The target is a DUF4102 domain-containing protein from Rhodobacterales.

Target sequence: MTAPLFHRETDDRYHGEIARHGRFRVVACKDGLQWIVQRRKAGAGGRWVALGYFRTRDALLRLWTALDCPVGPDLAHLPRTFGGSAHG

Starting nanobody, numbered sequentially along the chain: EVQLVESGGGLVQPGGSLTLSCAASGSSISNFFMAWYRQAPGKKRELVAGINSGGITTYMDSVKGRFTISRDNAKNSVYLQMNSLRAEDTAVYYCAAISLDISYSDYWGQGTLVTVSS

Modelled complex:
């Protein structure tokens, strides 16, 4: 394996990242069950910790906007529920 | 450097109410995302409610409609009104000040115990 595959949700290069803004990001959890909003810890290492877990886009976006993060196309086009079909 | 001190925890029967308070000192909390977390024994700490500097709130689904977060920047304080309490709400509740700037630390209180039991 010549390219690293980052499986840990706390890793800065975690493969399930969907969007990032400042010290906040959204990832799909490693078990494929829900979205996680994370914050980057202060200091070295680039480690991320969970702020909240969400199965619906609406709940996810409420926290995201409360953190002053803009809703870009990567989040706006998420399905209404994790693993569901997108609805207009 | 912000110091956070929670108060208002205690024993309450199911269906009861409590108000938690978080008094901040050292620096103003006006620019922080303020939050209440809780941790039950053997479980990971989870976000209960949060409120940004502009007053926008968020809640975990199981508490929505029962809990209300508020802030009073003039008193450098944050509150959690908890109504219709249930046994699953039993936990240590922590106040947190979360900086939007990666250059700054987050701050945590030592916690206040809420026990919901018959």
């Amino acid at each position: 394996m010549t390219a690293p595959l980052f499986h840990r949700e706390t890793d800065d290069r975690y493969h399930g990242e969907i969007a990032r803004h400042g010290r906040f990001r959204v990832v799909a959890c490693k078990d494929g069950l829900q979205w996680i909003v994370q914050r980057r810890k202060a200091g070295a290492g680039g480690r991320w910790v969970a702020l909240g877990y969400f199965r619906t886009r609406d709940a996810l976006l409420r926290l995201w906007t409360a953190l002053d993060c803009p809703v870009g196309p990567d989040l706006a086009h998420l399905p209404r529920t994790f693993g569901g079909s997108a609805h207009g | 450097e912000v110091q956070l001190v929670e108060s208002g925890g205690g024993l309450v029967q199911p269906g009861g109410s409590l108000t938690l308070s978080c008094a901040a000192s050292g620096s103003s909390i006006s620019n922080f995302f303020m939050a209440w977390y809780r941790q039950a024994p053997g479980k990971k700490r989870e976000l209960v409610a949060g409120i940004n500097s502009g007053g926008i709130t968020t809640y975990m689904d199981s508490v929505k409609g029962r809990f209300t977060i508020s802030r009073d920047n003039a008193k450098n304080s944050v509150y959690l009104q908890m109504n219709s309490l249930r046994a699953e709400d039993t936990a240590v509740y922590y106040c947190a000040a979360i900086s939007l700037d990666i250059s700054y630390s987050d701050y945590w209180g030592q916690g206040t115990l809420v026990t919901v039991s018959s």

All structures are computer models, and all binding effects are predicted from them rather than measured.

## Design 1: Ile102Tyr

Ile102Tyr, in the binder's CDR3 loop, leaves predicted binding about the same. Tyrosine rests against target Arg23 and Arg40 as isoleucine does, suggesting that either bulky side chain serves. The starting nanobody remains the parent sequence.

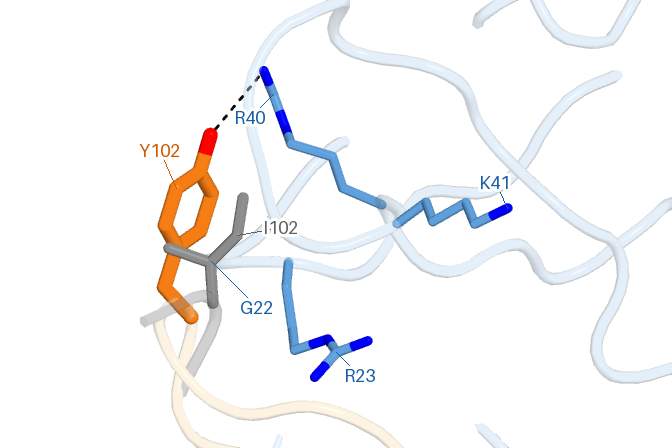
Ile102Tyr is shown with the old side chain in gray, the new one in orange, and target Gly22, Arg23, Arg40 and Lys41 in blue. Each close-up shows one of several predicted models, with close polar atoms joined by dashes; the text counts only contacts that most of the models share.

## Design 2: Asn31Thr, Ile56Thr, Leu100Pro

Asn31Thr, Ile56Thr and Leu100Pro give a better predicted binder, which becomes the parent sequence. Position 31 in CDR1 makes no stable contact either way. In CDR2, position 56 stays against target Ala66, which binder Thr58 now also reaches. Pro100 gives up leucine's packing with target Phe24, Leu67 and Asp68, and only grazes Arg23 and Phe24. Proline may compensate by stiffening CDR3, but no mutation is tested alone.

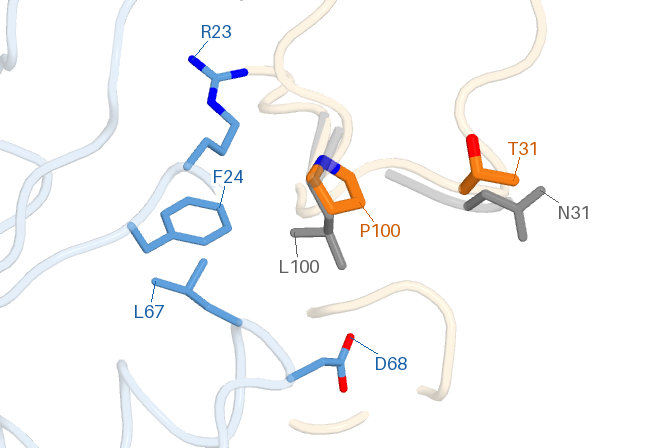
Leu100Pro and Asn31Thr are shown with target Arg23, Phe24, Leu67 and Asp68.

## Design 3: Phe33Met, Asn52Arg, Ser99Thr

Together, Phe33Met, Asn52Arg and Ser99Thr are expected to hurt greatly, and the complex cannot be modelled reliably. In the parent sequence, CDR1 Phe33 covers Leu63, Ala66 and Leu67 on the target helix, while CDR2 Asn52 hydrogen-bonds to target Asp68 and the Ala66 backbone. Flexible methionine and long arginine may disrupt this fit.

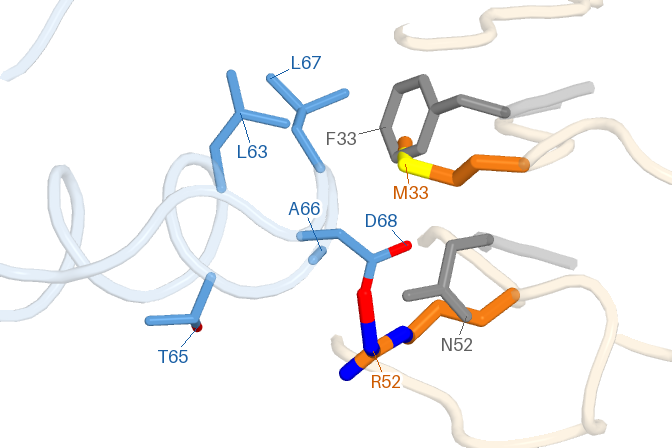
Asn52Arg and Phe33Met are shown with target Leu63, Ala66, Leu67 and Asp68.

## Design 4: Phe33Met, Thr58Lys, Pro100Leu

A large predicted loss follows Phe33Met, Thr58Lys and Pro100Leu, with no dependable binding geometry. Thr58 ordinarily lies against target Arg62, Leu63 and Ala66, so lysine may be repelled by Arg62. Losing the Phe33 ring or the proline could also contribute.

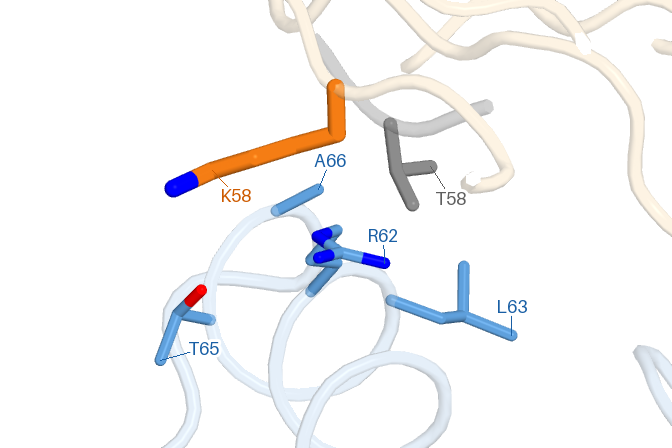
Thr58Lys is shown with target Arg62, Leu63, Thr65 and Ala66.

## Design 5: Phe33Tyr, Ser99Gly, Asp101Lys

Phe33Tyr, Ser99Gly and Asp101Lys make a much poorer predicted binder. All three positions keep their contacts, but elsewhere binder Asn52 loses its hydrogen bond to target Asp68, Thr58 its packing with target Ala66, and Asp61 its salt bridge to target Arg62. The added hydroxyl or a looser CDR3 may shift the binder on the helix.

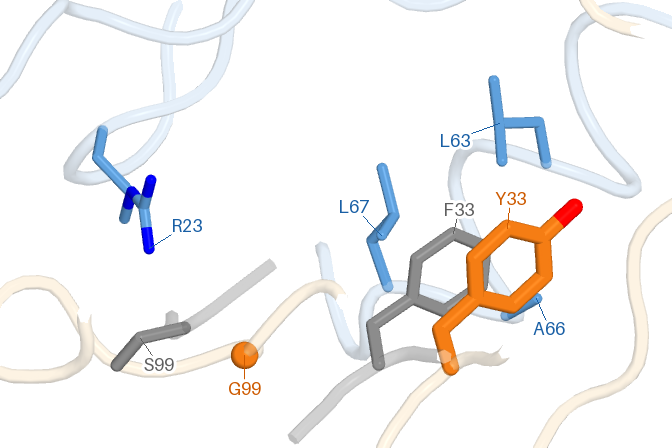
Phe33Tyr and Ser99Gly are shown with target Arg23, Leu63, Ala66 and Leu67.

## Design 6: Phe33Trp, Thr58Glu, Ile102Asp

Combining Phe33Trp, Thr58Glu and Ile102Asp brings a large predicted loss and leaves the binder's placement uncertain. Tryptophan may crowd the target helix. Both acids replace residues that lie against target arginines, so nearby opposite charges are apparently not enough to rescue the design.

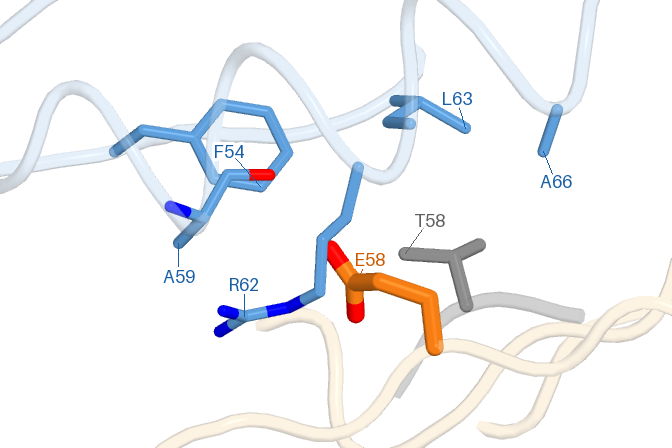
Thr58Glu is shown with target Phe54, Arg62, Leu63 and Ala66.

## Design 7: Asn52Arg, Thr58Lys, Ser103Ile

Asn52Arg, Thr58Lys and Ser103Ile are expected to hurt severely, and no trustworthy complex emerges. Ser103 only brushes target Ala42, so the likelier cause is the pair of long, positive side chains replacing compact residues that hydrogen-bond to the target helix.

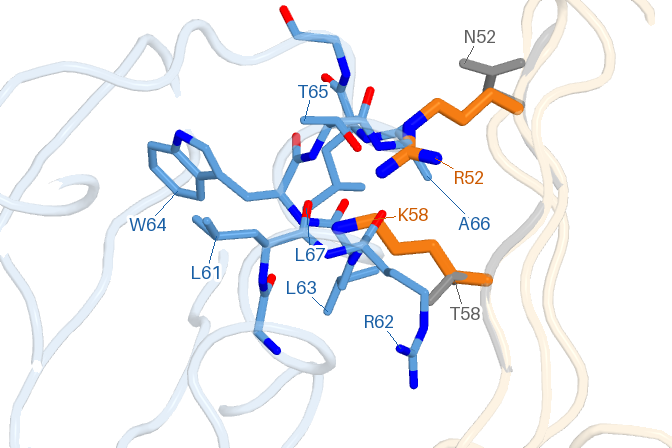
Asn52Arg and Thr58Lys are overlaid on the parent sequence's pose, beside target Leu60 through Asp68.

## Design 8: Ser99Thr, Asp101Gly, Ile102Gly

With Ser99Thr, Asp101Gly and Ile102Gly, the nanobody is a far poorer predicted binder. Position 99 trades its backbone hydrogen bond with target Arg23 for bonds to Arg39, and Gly102 loses isoleucine's packing against target Arg23 and Arg40. Adjacent glycines may also make CDR3 too mobile.

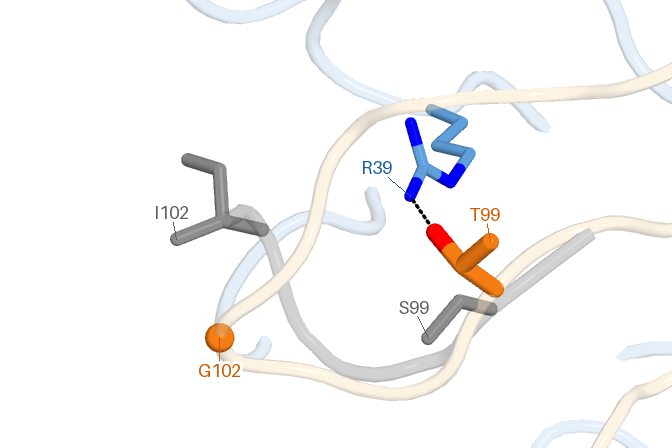
Ile102Gly and Ser99Thr are shown with target Arg39, with the old binder overlaid on the new pose.

## Design 9: Ile98Trp, Pro100Trp, Asp106Asn

The predicted loss from Ile98Trp, Pro100Trp and Asp106Asn is large, and the binder cannot be placed with confidence. In the parent sequence, Ile98 nestles against Phe24, Arg39 and Leu51 on the target strands, and Asp106 forms salt bridges with target Arg23 and Arg39. The tryptophans may be too bulky, and asparagine lacks the charge for those bridges.

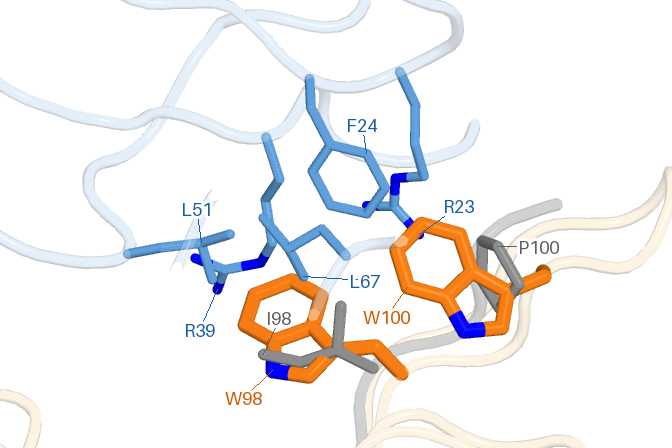
Pro100Trp and Ile98Trp are overlaid on the parent sequence's pose, beside target Arg23, Phe24, Arg39, Leu51 and Leu67.

## Design 10: Asp106Gln

Asp106Gln alone is expected to hurt greatly. The salt bridges to target Arg23 and Arg39 give way to a hydrogen bond with Arg39. Binder Ser99 also loses its bond to target Arg23, and Ile102 its contact with target Arg40, suggesting that the aspartate anchors the surrounding loop.

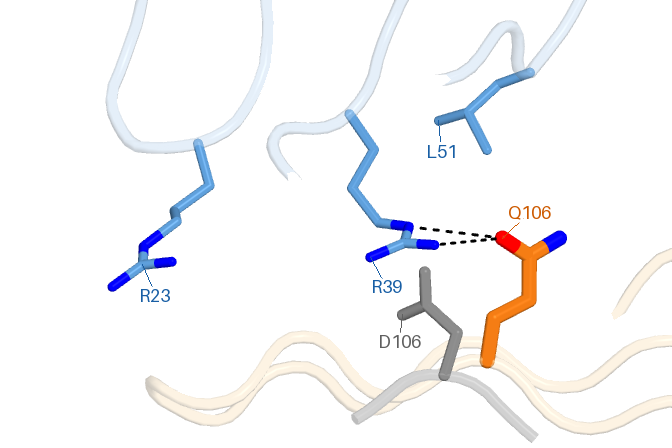
Asp106Gln is shown with target Arg23, Arg39 and Leu51.

## Design 11: Thr58Tyr, Pro100Glu, Asp101Ser

Thr58Tyr, Pro100Glu and Asp101Ser are predicted to be roughly neutral and are not kept. Tyr58 reaches target Phe54 but loses threonine's contact with Ala66 and hydrogen bond to the Leu63 backbone. Ser101 adds a backbone hydrogen bond with target Arg23, while Glu100 approaches the like-charged target Asp68. These effects may cancel.

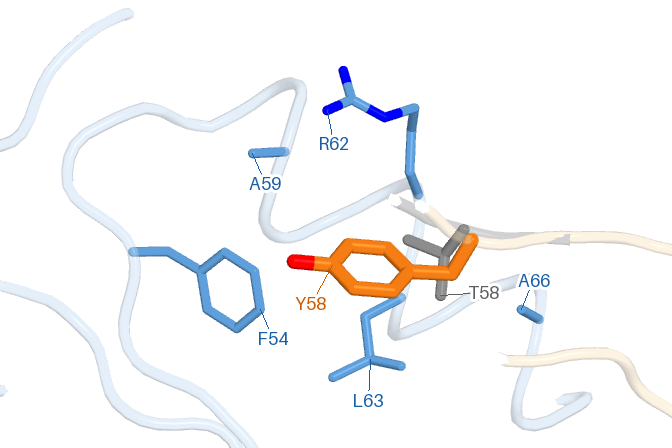
Thr58Tyr is shown with target Phe54, Arg62, Leu63 and Ala66.

## Design 12: Thr58Val, Ile98Gln, Tyr104Trp

A much poorer predicted binder results from Thr58Val, Ile98Gln and Tyr104Trp. Val58 still meets target Arg62 and Leu63, and position 104 stays peripheral. Polar Gln98, however, only skims the strands that isoleucine covers, and binder Tyr37 loses its hydrogen bond to the target Leu51 backbone. A loosened hold on these strands is a plausible cause.

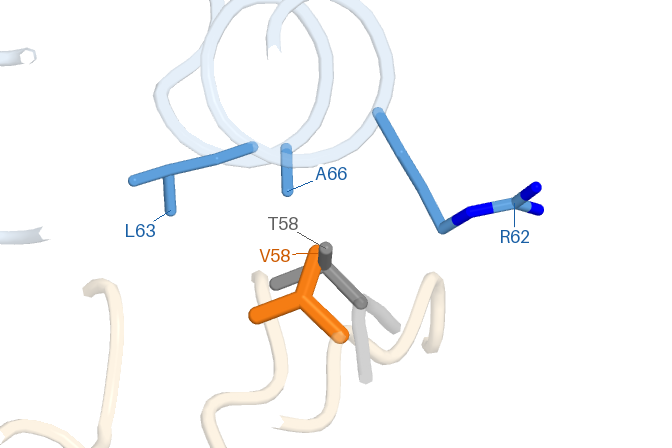
Thr58Val is shown with target Arg62, Leu63 and Ala66.

## Design 13: Thr58Ile

Thr58Ile makes little predicted difference, and the parent sequence stands. Isoleucine keeps contact with target Arg62 and Leu63 without threonine's hydrogen bond, which therefore seems dispensable. Binder Met60 gains packing with target Phe54, perhaps offsetting contacts that CDR2 loses with target Ala66 and Asp68.

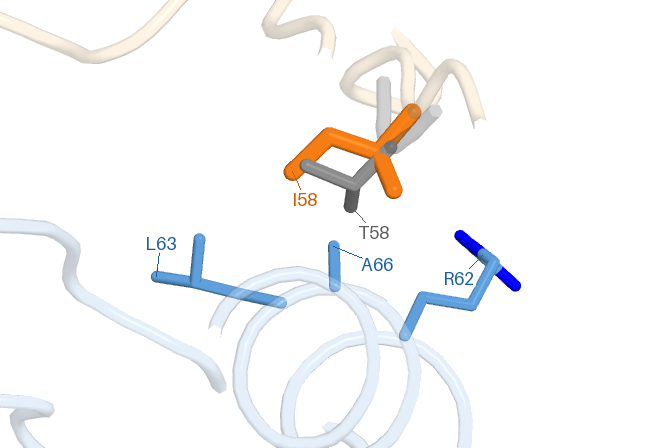
Thr58Ile is shown with target Arg62, Leu63 and Ala66.

## Design 14: Phe33Tyr, Thr58Lys, Ile102Gly

Phe33Tyr, Thr58Lys and Ile102Gly produce a large predicted loss, with no reliable model of the complex. Possible causes are a hydroxyl on the helix's nonpolar face, a positive charge beside target Arg62, and a missing side chain against target Arg23 and Arg40.

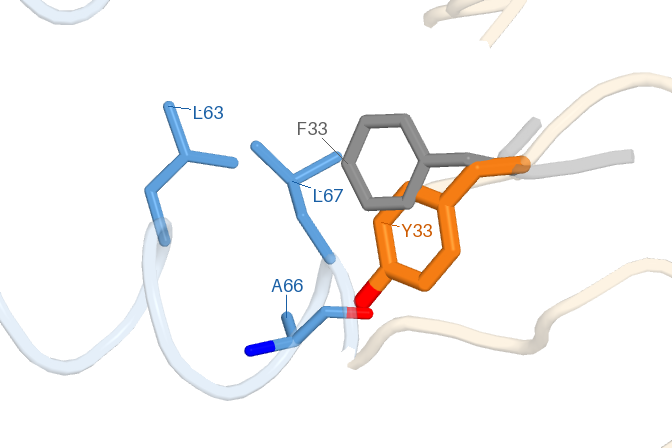
Phe33Tyr is shown with target Leu63, Ala66 and Leu67.

## Design 15: Phe33Thr, Thr56Ile, Tyr104Asn

Phe33Thr, Thr56Ile and Tyr104Asn are expected to hurt badly, and the binding geometry is unresolved. The starting nanobody accommodates Ile56, and Tyr104 hardly meets the target. Suspicion therefore falls on Thr33, probably too small and polar to cover target Leu63 and Leu67.

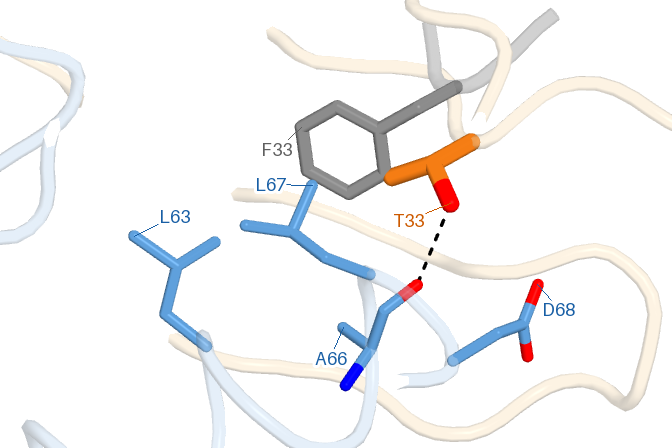
Phe33Thr is shown with target Leu63, Ala66, Leu67 and Asp68.

## Design 16: Thr58Ala, Asp101Arg, Tyr104Glu

Thr58Ala, Asp101Arg and Tyr104Glu bring a predicted gain and join the parent sequence. Ala58 retains contact with target Arg62 and Leu63, while in the binder framework Met60 meets target Phe54 and Asp61 hydrogen-bonds to target Thr56. Positions 101 and 104 turn glancing contacts with target Arg23 into backbone hydrogen bonds. Since their new charges are opposite, loop placement may matter more than charge pairing, though individual contributions are unknown.

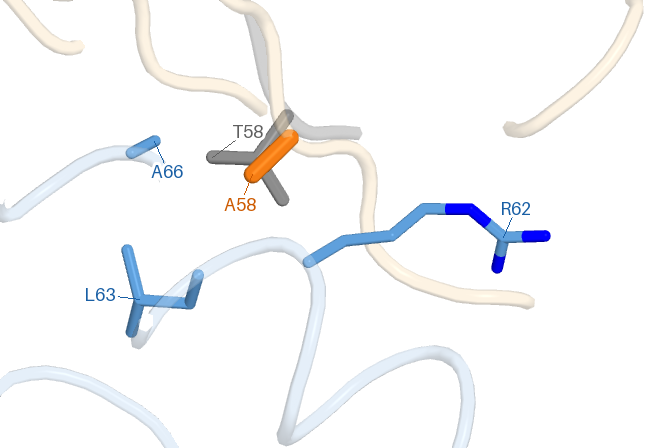
Thr58Ala is shown with target Arg62, Leu63 and Ala66.

## Design 17: Ser103Gly

Ser103Gly is expected to help and is kept. Both residues merely brush target Ala42, and binder Arg101 loses its backbone bond to target Arg23, so the contacts do not explain the result. Glycine may ease a turn in CDR3.

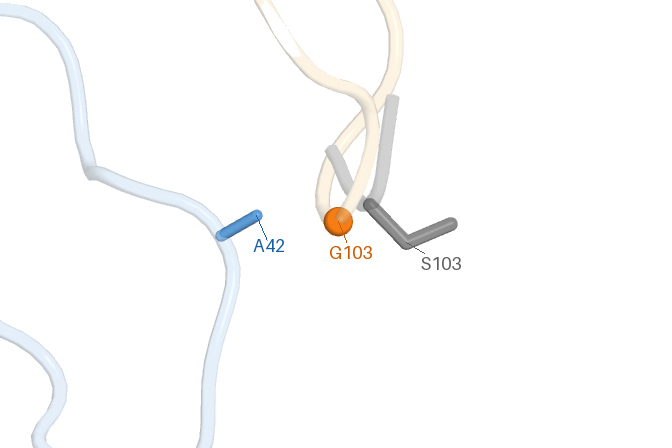
Ser103Gly is shown with target Ala42.

## Final sequence and target preferences

Design 17 is the best overall and a far better predicted binder than the starting nanobody, with a confidently modelled interface. It carries Asn31Thr, Ile56Thr, Thr58Ala, Leu100Pro, Asp101Arg, Ser103Gly and Tyr104Glu.

Final sequence: EVQLVESGGGLVQPGGSLTLSCAASGSSISTFFMAWYRQAPGKKRELVAGINSGGTTAYMDSVKGRFTISRDNAKNSVYLQMNSLRAEDTAVYYCAAISPRIGESDYWGQGTLVTVSS

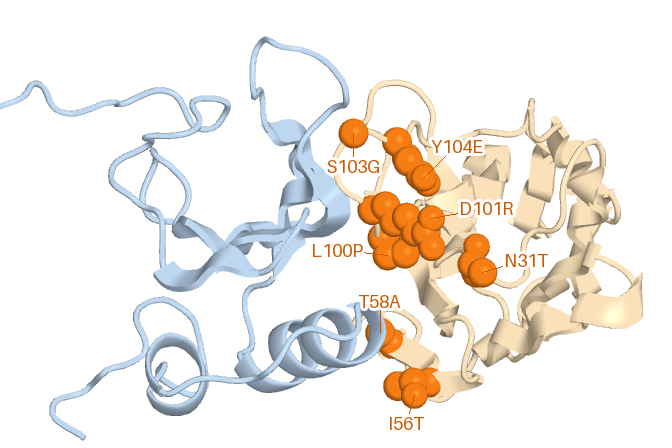
The final complex is shown with the target in pale blue, the binder in pale orange, and side chains that differ from the start as orange spheres.

Along the target helix, the predictions favor binder Phe33 over Leu63, Ala66 and Leu67, with Asn52 hydrogen-bonding at the helix end and Thr56 alongside. Position 58 suits an uncharged residue: alanine appears in the best design, and threonine, isoleucine and tyrosine are tolerated. Framework Tyr37, Leu47, Met60 and Asp61 extend the interface across target Leu51 to Thr56.

In CDR3, the clearest predicted need is the negative charge of Asp106 against target Arg23 and Arg39. The models also favor nonpolar Ile98 on target Phe24 and Leu51, a backbone bond from Ser99 to target Arg23, a bulky residue at 102 and glycine at 103.

The predictions argue against neutralizing Asp106. Less directly, because these mutations occur only in combinations, they disfavor replacing Phe33, Asn52, Ile98 or Ser99, placing a charge at 58, and putting glycine or aspartate at 102.